# Designing an antibody Fv against GTP-binding protein SAR1A

The target is GTP-binding protein SAR1A: MKVDAVVYLVDSCDKERFAESKKELDALLSDEALTNVPFLILGNKIDISYAASEDKLRYSLGLTNFTTGKGKVNLADSNVRPLEVFMCSIVRKMGYGDGFKWLSQYIK

The starting Fv, with heavy chain (HC) and light chain (LC) each numbered sequentially: VH: EVQLVESGGGLVQPGGSLRLSCAASGYTFDDYYVNWVRQAPGKGLEWVGRIGTKFDFIQYSGKFKGRFTISADTSKNTAYLQMNSLRAEDTAVYYCARSSIDNPGVFEVWGQGTLVTVSS VL: DIQMTQSPSSLSASVGDRVTITCRSSQSILLLNTKRYLEWYQQKPGKAPKLLIYKASNLQSGVPSRFSGSGSGTDFTLTISSLQPEDFATYYCFQASPISSTFGQGTKVEIK

Predicted starting complex, target first:
């Protein structure tokens, strides 16, 4: 079965689990089957006032300066695996649409 | 002047424990990683792990899991390496080194090192 | 963990020689979006290591221009264009990423 993308969901309110979320994400990032597969990380539950900021989530997952940018990415550099963090609320139906729009530019 | 000073090394018996300190000065502690790197006598460098205190990030080399713990006290601008269940092969000079979060492998500033000897 | 293998493990050279040291990763660092996070360090006996090259090819401030770095993917090279007496040392490559960080085993450069 061919995988076209990874969508990785994190509860932005459950900061105690960020270390475990990083461990699970690292396993996916290290998987040879996913070498050229784009990664969309969704920080969920932004509707809750104490949810972690995007910056804190990036830092806690070890993704600071590892992400490839939310704008249009030039694929002329074949050495770059697309990876980004988008903050969202599934219950409020907010934010993930932008994430999937971003992701769609890398799926063929 | 940016400085890192390691301390806490010494002689310890196998199975023992030791806590190393890395006292930092001359910069904003939360803005950088502190890395621990060791070197056994006559051997190469080994990265042990790093800590970033801005949002509580710690990363370890898989080689040392379960025995070594990295921590920090930001009020003292100090990082720590807690070493438990020490073995003879843990005998080494232990360095701390600073890196930016944007360039985590760029160790621009190093301490002088502190020697840990694990021997009967 | 990614392994970084340096070649050669040691070499003898004369002042003025061109010296080349290679570093090979066990896995393409492209998998980790980290192809530019490879560093080179110099270490003299009894001293802490000194940064020479960062992001594979950028010369650190204060490092002589005879040092250069190149490479991508799994293969990286440190070159000393004309070896000087103060360059006799051990050289290490280092890879850092969100997933893992690893030194190569080192290359000792000795005077012939």
């Amino acid at each position: 079965m061919k995988v076209d993308a990874v969508v990785y969901l994190v509860d932005s309110c459950d900061k105690e689990r960020f270390a475990e979320s990083k461990k699970e994400l690292d396993a996916l990032l290290s998987d040879e089957a996913l070498t050229n597969v784009p990664f969309l990380i969704l920080g969920n539950k932004i509707d809750i006032s104490y949810a972690a900021s995007e910056d804190k989530l990036r830092y806690s997952l070890g993704l600071t300066n590892f992400t490839t940018g939310k704008g249009k990415v030039n694929l002329a550099d074949s050495n770059v695996r697309p990876l980004e963090v988008f903050m969202c609320s599934i219950v409020r139906k907010m934010g993930y649409g932008d994430g999937f729009k971003w992701l769609s530019q890398y799926i063929k | 002047e940016v400085q890192l000073v390691e301390s806490g090394g010494g002689l310890v018996q196998p199975g023992g424990s030791l806590r190393l300190s890395c006292a930092a000065s001359g910069y904003t502690f939360d803005d950088y990683y502190v890395n621990w790197v060791r070197q056994a006598p006559g051997k190469g460098l080994e990265w042990v792990g790093r800590i970033g205190t801005k949002f509580d990030f710690i990363q370890y080399s898989g080689k040392f899991k379960g025995r070594f713990t990295i921590s920090a006290d930001t009020s003292k601008n100090t990082a720590y390496l807690q070493m438990n269940s020490l073995r003879a092969e843990d005998t080494a000079v232990y360095y701390c080194a600073r890196s930016s979060i944007d360039n985590p492998g760029v160790f621009e500033v190093w301490g002088q090192g502190t020697l840990v000897t694990v021997s009967s | 963990d990614i392994q970084m293998t340096q070649s050669p493990s040691s070499l003898s050279a004369s002042v003025g020689d061109r010296v080349t040291i290679t570093c090979r990763s066990s896995q393409s660092i492209l998998l980790l979006n980290t192809k530019r996070y490879l560093e080179w360090y110099q270490q003299k006996p009894g001293k802490a290591p000194k940064l020479l090259i960062y992001k594979a090819s950028n010369l650190q401030s204060g490092v002589p221009s005879r040092f250069s770095g190149s490479g991508s993917g799994t293969d990286f090279t440190l070159t000393i264009s004309s070896l000087q007496p103060e360059d006799f040392a051990t050289y290490y490559c280092f890879q850092a990423s969100p997933i893992s960080s690893t030194f190569g085993q080192g290359t000792k450069v000795e005077i012939k």

Every structure here, and every rise, fall or lack of change in binding, is computed rather than measured.

## CDR-H2 and the surrounding loops

Trial 1 changes D to P at HC position 56 and L to Q at LC position 31. As long as both are included, the binder is predicted to outbind the starting design. In CDR-L1, leucine packing on target T35 gives way to a glutamine hydrogen bond with target N36. HC P56 only grazes target S60, much as the aspartate grazes target Y59, but HC T53 and K54 gain backbone hydrogen bonds to that tyrosine. Proline may steady CDR-H2, although neither mutation is tested alone. HC D102 loses a backbone hydrogen bond to target N65. This variant becomes the parent sequence, the best so far and the base for further mutations.

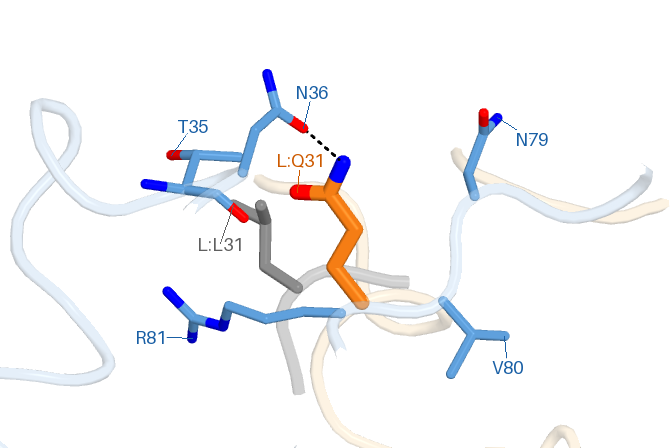
L to Q at LC position 31 (old side chain gray, new orange) near target T35, N36 and N79 (blue), with the old binder laid onto the new pose. Dashes in these pictures mark polar contacts in a single prediction; the discussion ignores those that don't recur across predictions.

Trial 2 changes K to E at HC position 54 and I to K at HC position 101. If these mutations are made, binding is likely to be far poorer. In the parent sequence, HC K54 forms a salt bridge with target D55, and HC I101 lies against target Y59 and T64. The variant cannot be placed reliably. Repulsion between two acids is a plausible cause, as is a new charge at a packing site.

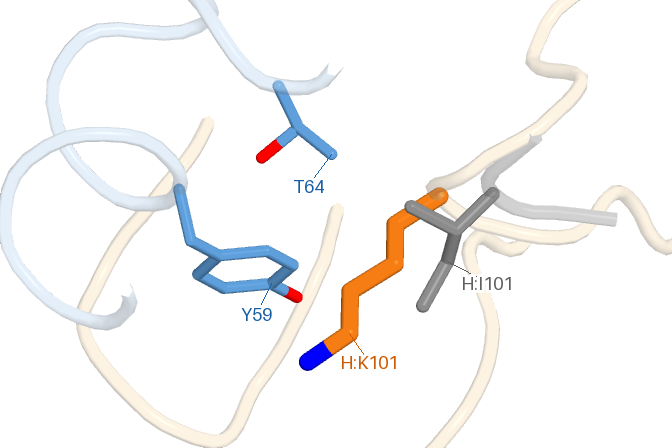
I to K at HC position 101, with target Y59 and T64.

Trial 3 changes Y to W at HC position 33 and F to L at HC position 55. According to the prediction, this variant binds far worse than the parent sequence. HC Y33 only brushes target Y59, whereas HC F55 rests against the helical target residues D55, K56 and Y59. Changing both leaves no trustworthy pose, and their effects cannot be separated.

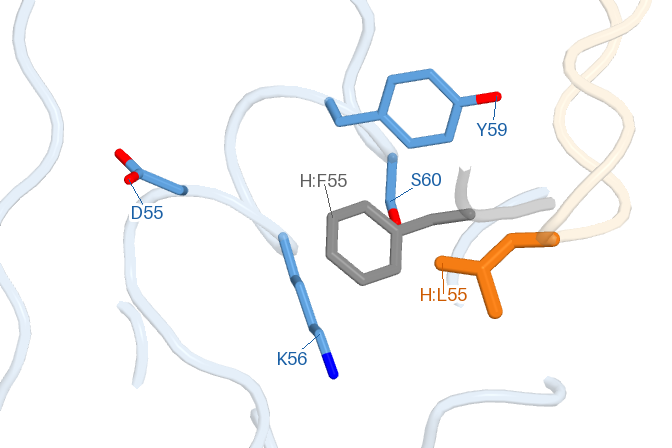
F to L at HC position 55, with target D55, K56, Y59 and S60.

## Around target F66 and the Y59 helix

Trial 4 changes A to W at LC position 96, in summary a predicted setback. The alanine lightly touches target F66, while the much larger tryptophan finds no stable contact. Hydrogen bonds around target N65 rearrange, and LC T34 loses its packing on target V80, suggesting that the bulk shifts neighbouring loops.

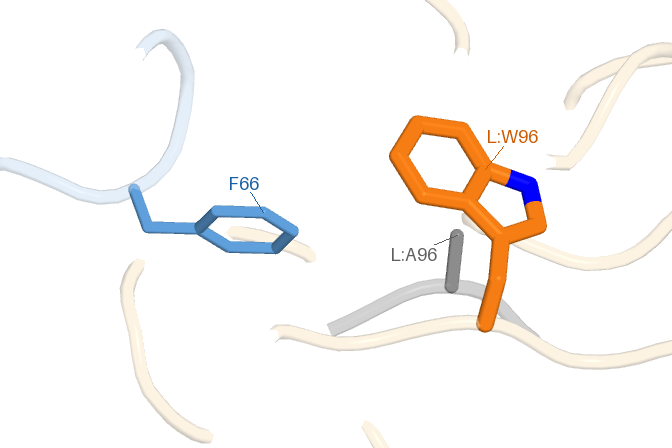
A to W at LC position 96, with target F66.

Trial 5 changes F to I at HC position 55. In comparison to the parent sequence, the binder shows a large loss of predicted affinity. No dependable pose remains once the ring against target D55, K56 and Y59 is gone. Hydrophobicity alone seems insufficient: a branched side chain probably cannot cover this helix as a flat ring does.

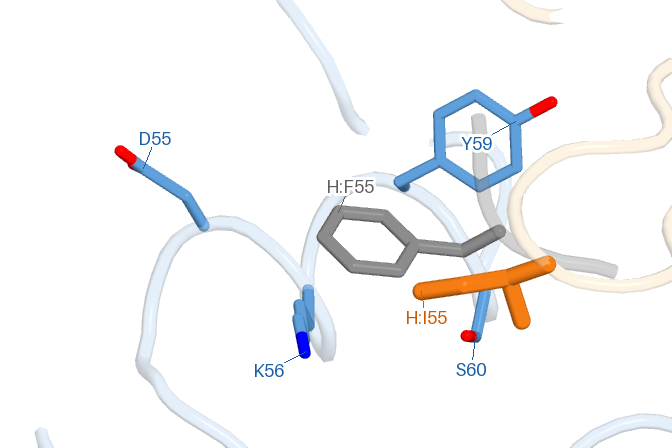
F to I at HC position 55, with target D55, K56, Y59 and S60.

## The LC loops and their HC partners

Trial 6 changes Q to D at LC position 31. With this mutation applied, binding is presumably reduced. The hydrogen bond to target N36 is replaced by packing on target T35, and new packing by HC P104 and LC L30 does not compensate. Glutamine's longer reach and ability to donate hydrogen bonds may suit this polar patch.

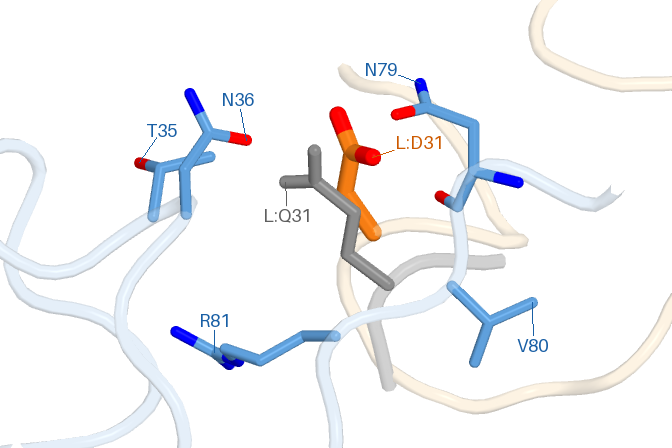
Q to D at LC position 31, with target T35, N36 and N79.

Trial 7 changes I to L at HC position 101 and Q to H at LC position 31. As long as both are included, the binder is expected to fall far short of the parent sequence. Packing on target Y59 and T64 and the bond to target N36 are both at stake. With no reliable pose, contacts cannot show which matters.

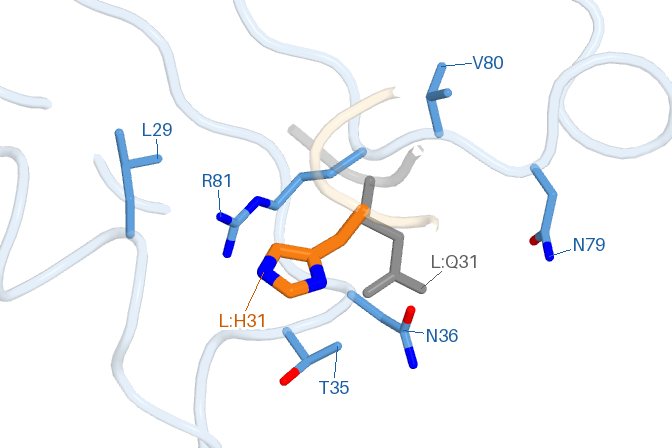
Q to H at LC position 31, with target T35, N36 and N79.

Trial 8 changes F to H at HC position 57 and N to Q at LC position 33. If both are made, binding is likely to be much poorer. In the parent sequence, HC F57 nestles among target K22, Y59, S60 and G62, and LC N33 meets target F66. The variant's placement is uncertain. A smaller, more polar ring may fill the first site badly, or the longer amide may crowd the second.

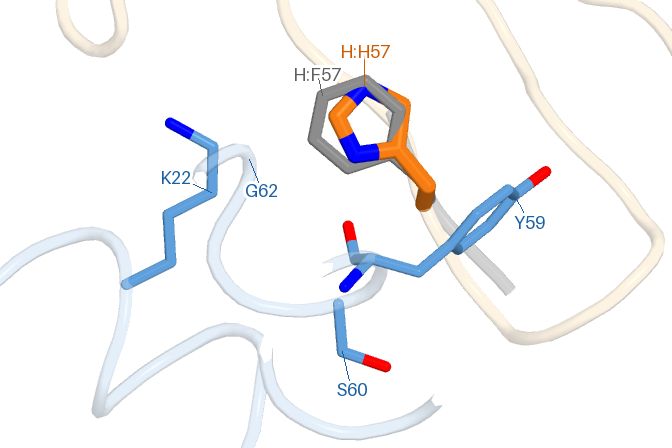
F to H at HC position 57, with target K22, Y59, S60 and G62.

Trial 9 changes A to E at LC position 96 and S to A at LC position 97. According to the prediction, the variant binds worse than the parent sequence. Both original residues skim target F66; the new alanine still does, while the glutamate packs against it. LC N33 gains contacts with target R81 and L83, but LC T34 leaves target V80. Holding a carboxylate against a nonpolar ring may cost more than the added contacts return.

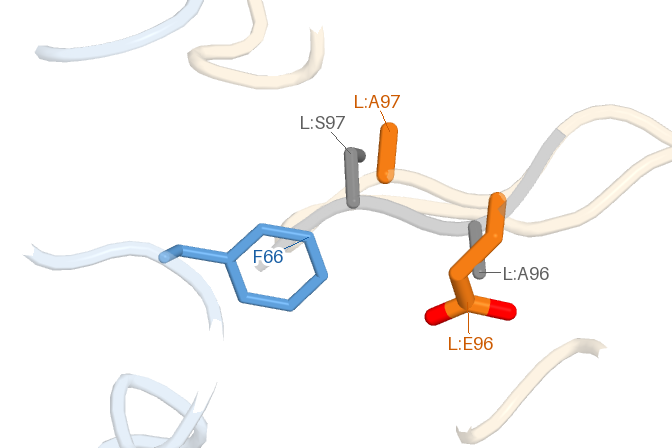
A to E at LC position 96 and S to A at LC position 97, with target F66.

## The HC at the helix and adjoining loop

Trial 10 changes K to R at HC position 54 and N to D at LC position 33, and amounts to a large predicted setback. No convincing pose emerges. Arginine keeps the charge that pairs with target D55 but may fit poorly beside target Y59. Alternatively, the new acid may be unwelcome near target F66.

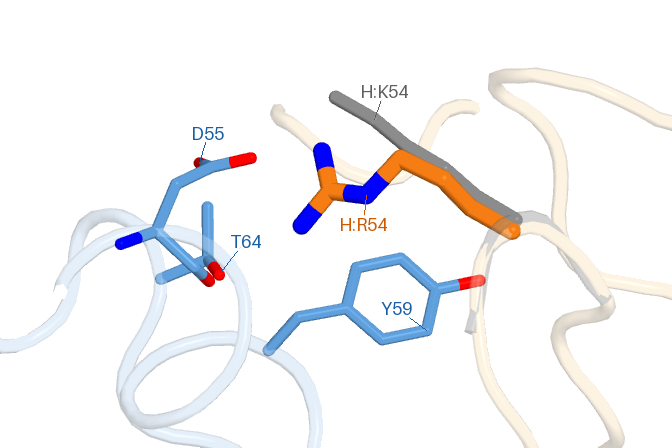
K to R at HC position 54, with target D55, Y59 and T64, the variant laid onto the earlier design's pose.

Trial 11 changes F to Y at HC position 55. In comparison to the parent sequence, the binder shows essentially no change in predicted affinity. Tyrosine covers target D55, K56 and Y59 just as phenylalanine does. Set beside the isoleucine result, this suggests that the aromatic ring matters and the hydroxyl adds little. The parent sequence keeps phenylalanine.

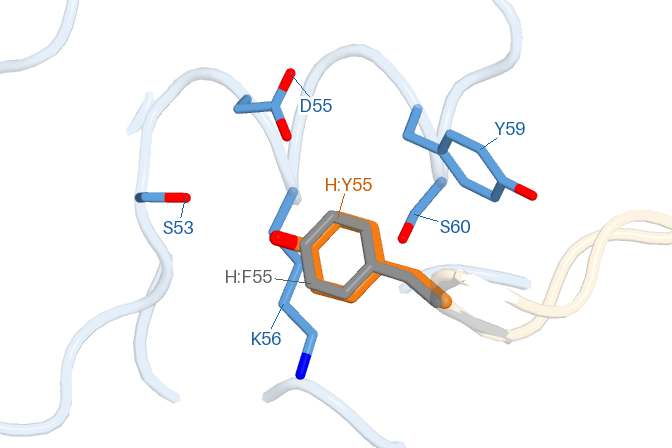
F to Y at HC position 55, with target D55, K56 and Y59.

Trial 12 changes P to F at HC position 104. With this mutation applied, modelled binding is enhanced. Proline scarcely reaches target F66, whereas phenylalanine packs against both target G62 and F66. Glycine leaves room for a ring, and F66 offers an aromatic partner. This apparently outweighs the loss of HC F57 packing on target G62 and HC I101 packing on target T64. The mutation joins the parent sequence.

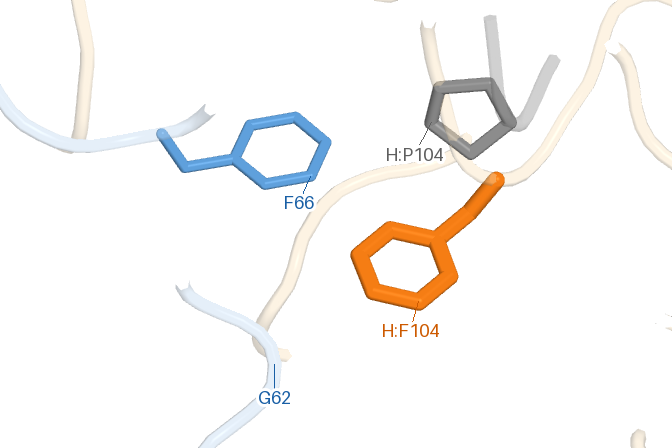
P to F at HC position 104, with target G62 and F66.

## CDR-L3 and CDR-H1

Trial 13 changes A to L at LC position 96 and I to V at LC position 99. As long as both are included, the binder is predicted to outbind the parent sequence. Leucine just reaches target F66, where alanine by now has no lasting contact, and valine preserves isoleucine's packing on target D26 and L29. HC F57 regains target G62, LC Y37 bonds to the backbone of target N65, and LC P98 meets target L63. The pair may let the loops seat better, and both mutations are carried forward.

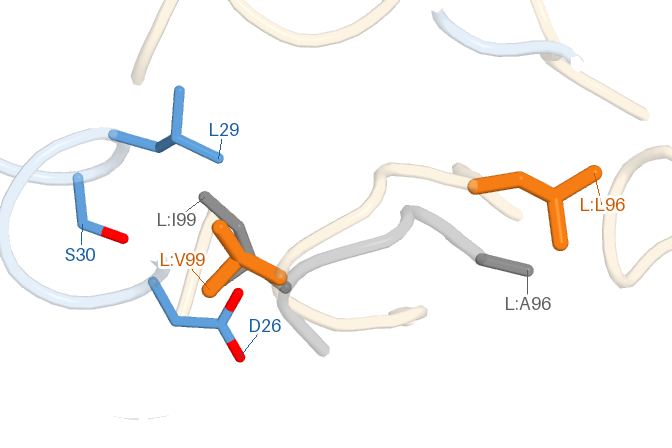
I to V at LC position 99 and A to L at LC position 96, with target D26, L29 and S30.

Trial 14 changes Y to I at HC position 33. If this mutation is made, binding is likely to be far poorer. HC Y33 now packs against target Y59, and with isoleucine the complex has no well-defined pose. Contact between the two rings is probably hard to reproduce with a short, branched side chain.

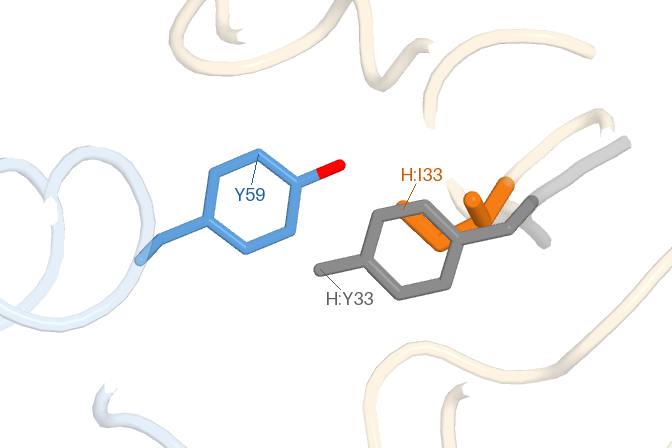
Y to I at HC position 33, with target Y59.

Trial 15 changes L to R at LC position 96. According to the prediction, this variant binds worse than the parent sequence. Either residue only grazes target F66, so direct contact explains little. CDR-H3 gains contacts with target N65 and F66, but LC Y37 loses its bond to the target N65 backbone. A long, charged side chain may disturb the arrangement of the loops.

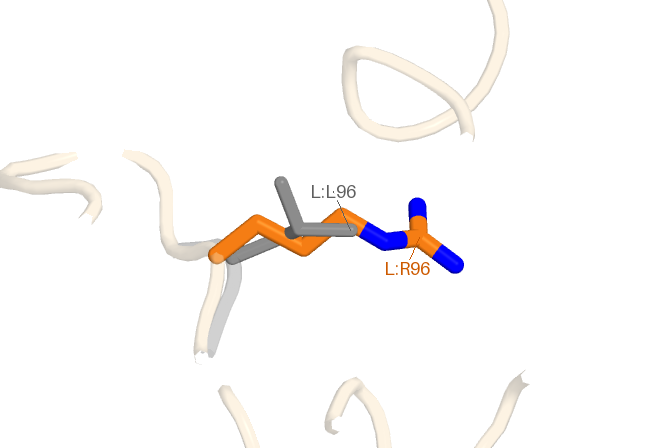
L to R at LC position 96, with no target residue close enough to be drawn.

## The LC along the target loops

Trial 16 changes N to R at LC position 33 and T to L at LC position 34, in sum a large predicted setback. Arginine gives up asparagine's packing on target F66 for glancing contact with target N79 and V80. Leucine keeps target V80 but loses threonine's packing on target T68 and, lacking a hydroxyl, its hydrogen bond to the target T67 backbone. Small polar residues seem to fit this stretch better.

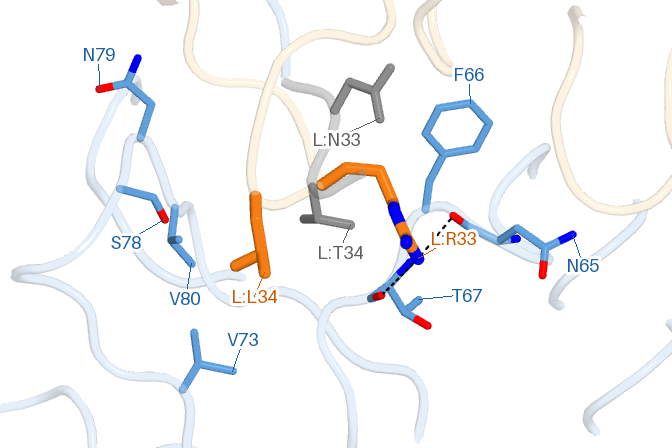
T to L at LC position 34 and N to R at LC position 33, with target F66, T67, N79 and V80.

Trial 17 changes S to D at LC position 97 and P to L at LC position 98. In comparison to the parent sequence, the binder shows a steep loss of computed affinity. The serine hardly meets target F66, but the proline makes a backbone hydrogen bond to target K22 and lies against target L63 and F66. The variant has no credible pose, perhaps because CDR-L3 loses rigidity or brings a charge to a nonpolar patch.

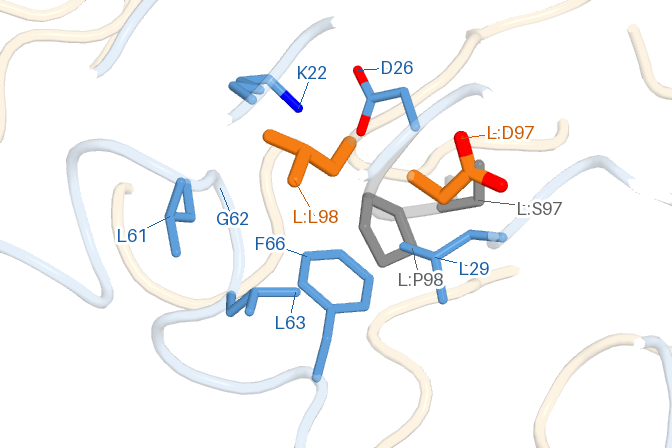
P to L at LC position 98 and S to D at LC position 97, with target K22, L63 and F66, the variant laid onto the earlier design's pose.

Trial 18 changes S to A at HC position 99 and L to F at LC position 32. With both applied, binding is predicted to be enhanced. At LC position 32, faint contact with target L29 and R81 becomes ring packing on target F66 and T67. LC S28 and Q31 gain hydrogen bonds to target N79 and D77, respectively, and LC L30 meets target R81, while LC N33 leaves target F66 and LC P98 leaves target L63. HC position 99 has no steady target contact before or after, though it could act indirectly. Both mutations are kept.

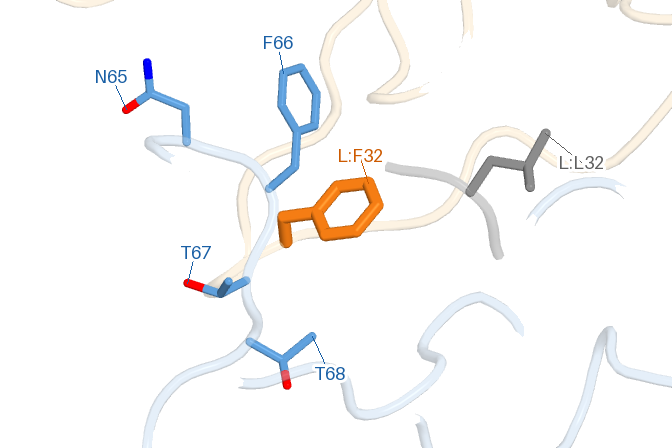
L to F at LC position 32, with target N65, F66, T67 and T68, the old binder laid onto the new pose.

## The whole interface

The trial 18 variant is the best overall, predicted to bind far better than the start: VH: EVQLVESGGGLVQPGGSLRLSCAASGYTFDDYYVNWVRQAPGKGLEWVGRIGTKFPFIQYSGKFKGRFTISADTSKNTAYLQMNSLRAEDTAVYYCARASIDNFGVFEVWGQGTLVTVSS VL: DIQMTQSPSSLSASVGDRVTITCRSSQSILQFNTKRYLEWYQQKPGKAPKLLIYKASNLQSGVPSRFSGSGSGTDFTLTISSLQPEDFATYYCFQLSPVSSTFGQGTKVEIK

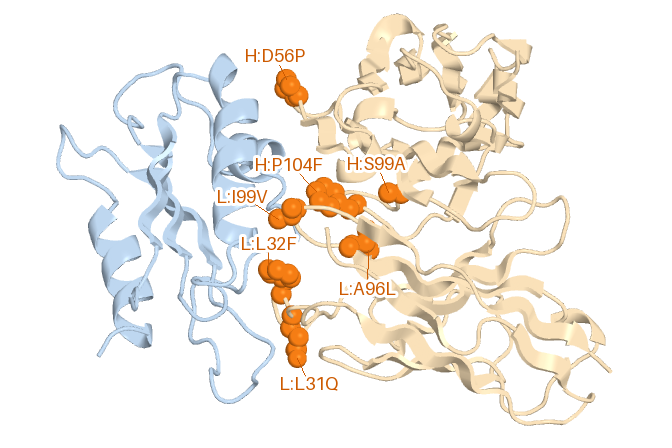
The final complex, with the target pale blue, the binder pale orange and side chains that differ from the start as orange spheres.

At the helix carrying target Y59, the predictions favor aromatic rings: Y at HC position 33, F or Y at 55, and probably F at 57. HC K54 supplies a salt bridge to target D55, and the CDR-H2 backbone, perhaps helped by HC P56, bonds to target Y59.

Around target F66, they favor nonpolar packing from HC F104, LC F32 and LC P98, although only HC F104 is tested alone. LC L96 sits at the margin, and LC V99 covers target D26 and L29. Polar partners suit the loops nearby: HC D102, HC N103 and LC Y37 for target N65, and LC S28 and Q31 for target N79 and D77.

The predictions disfavor isoleucine in place of the rings at HC positions 33 and 55, aspartate at LC position 31, and tryptophan or a charged residue at LC position 96. On the weaker evidence of paired mutations, they also favor leaving HC K54, HC I101 and LC N33, T34 and P98 as they are.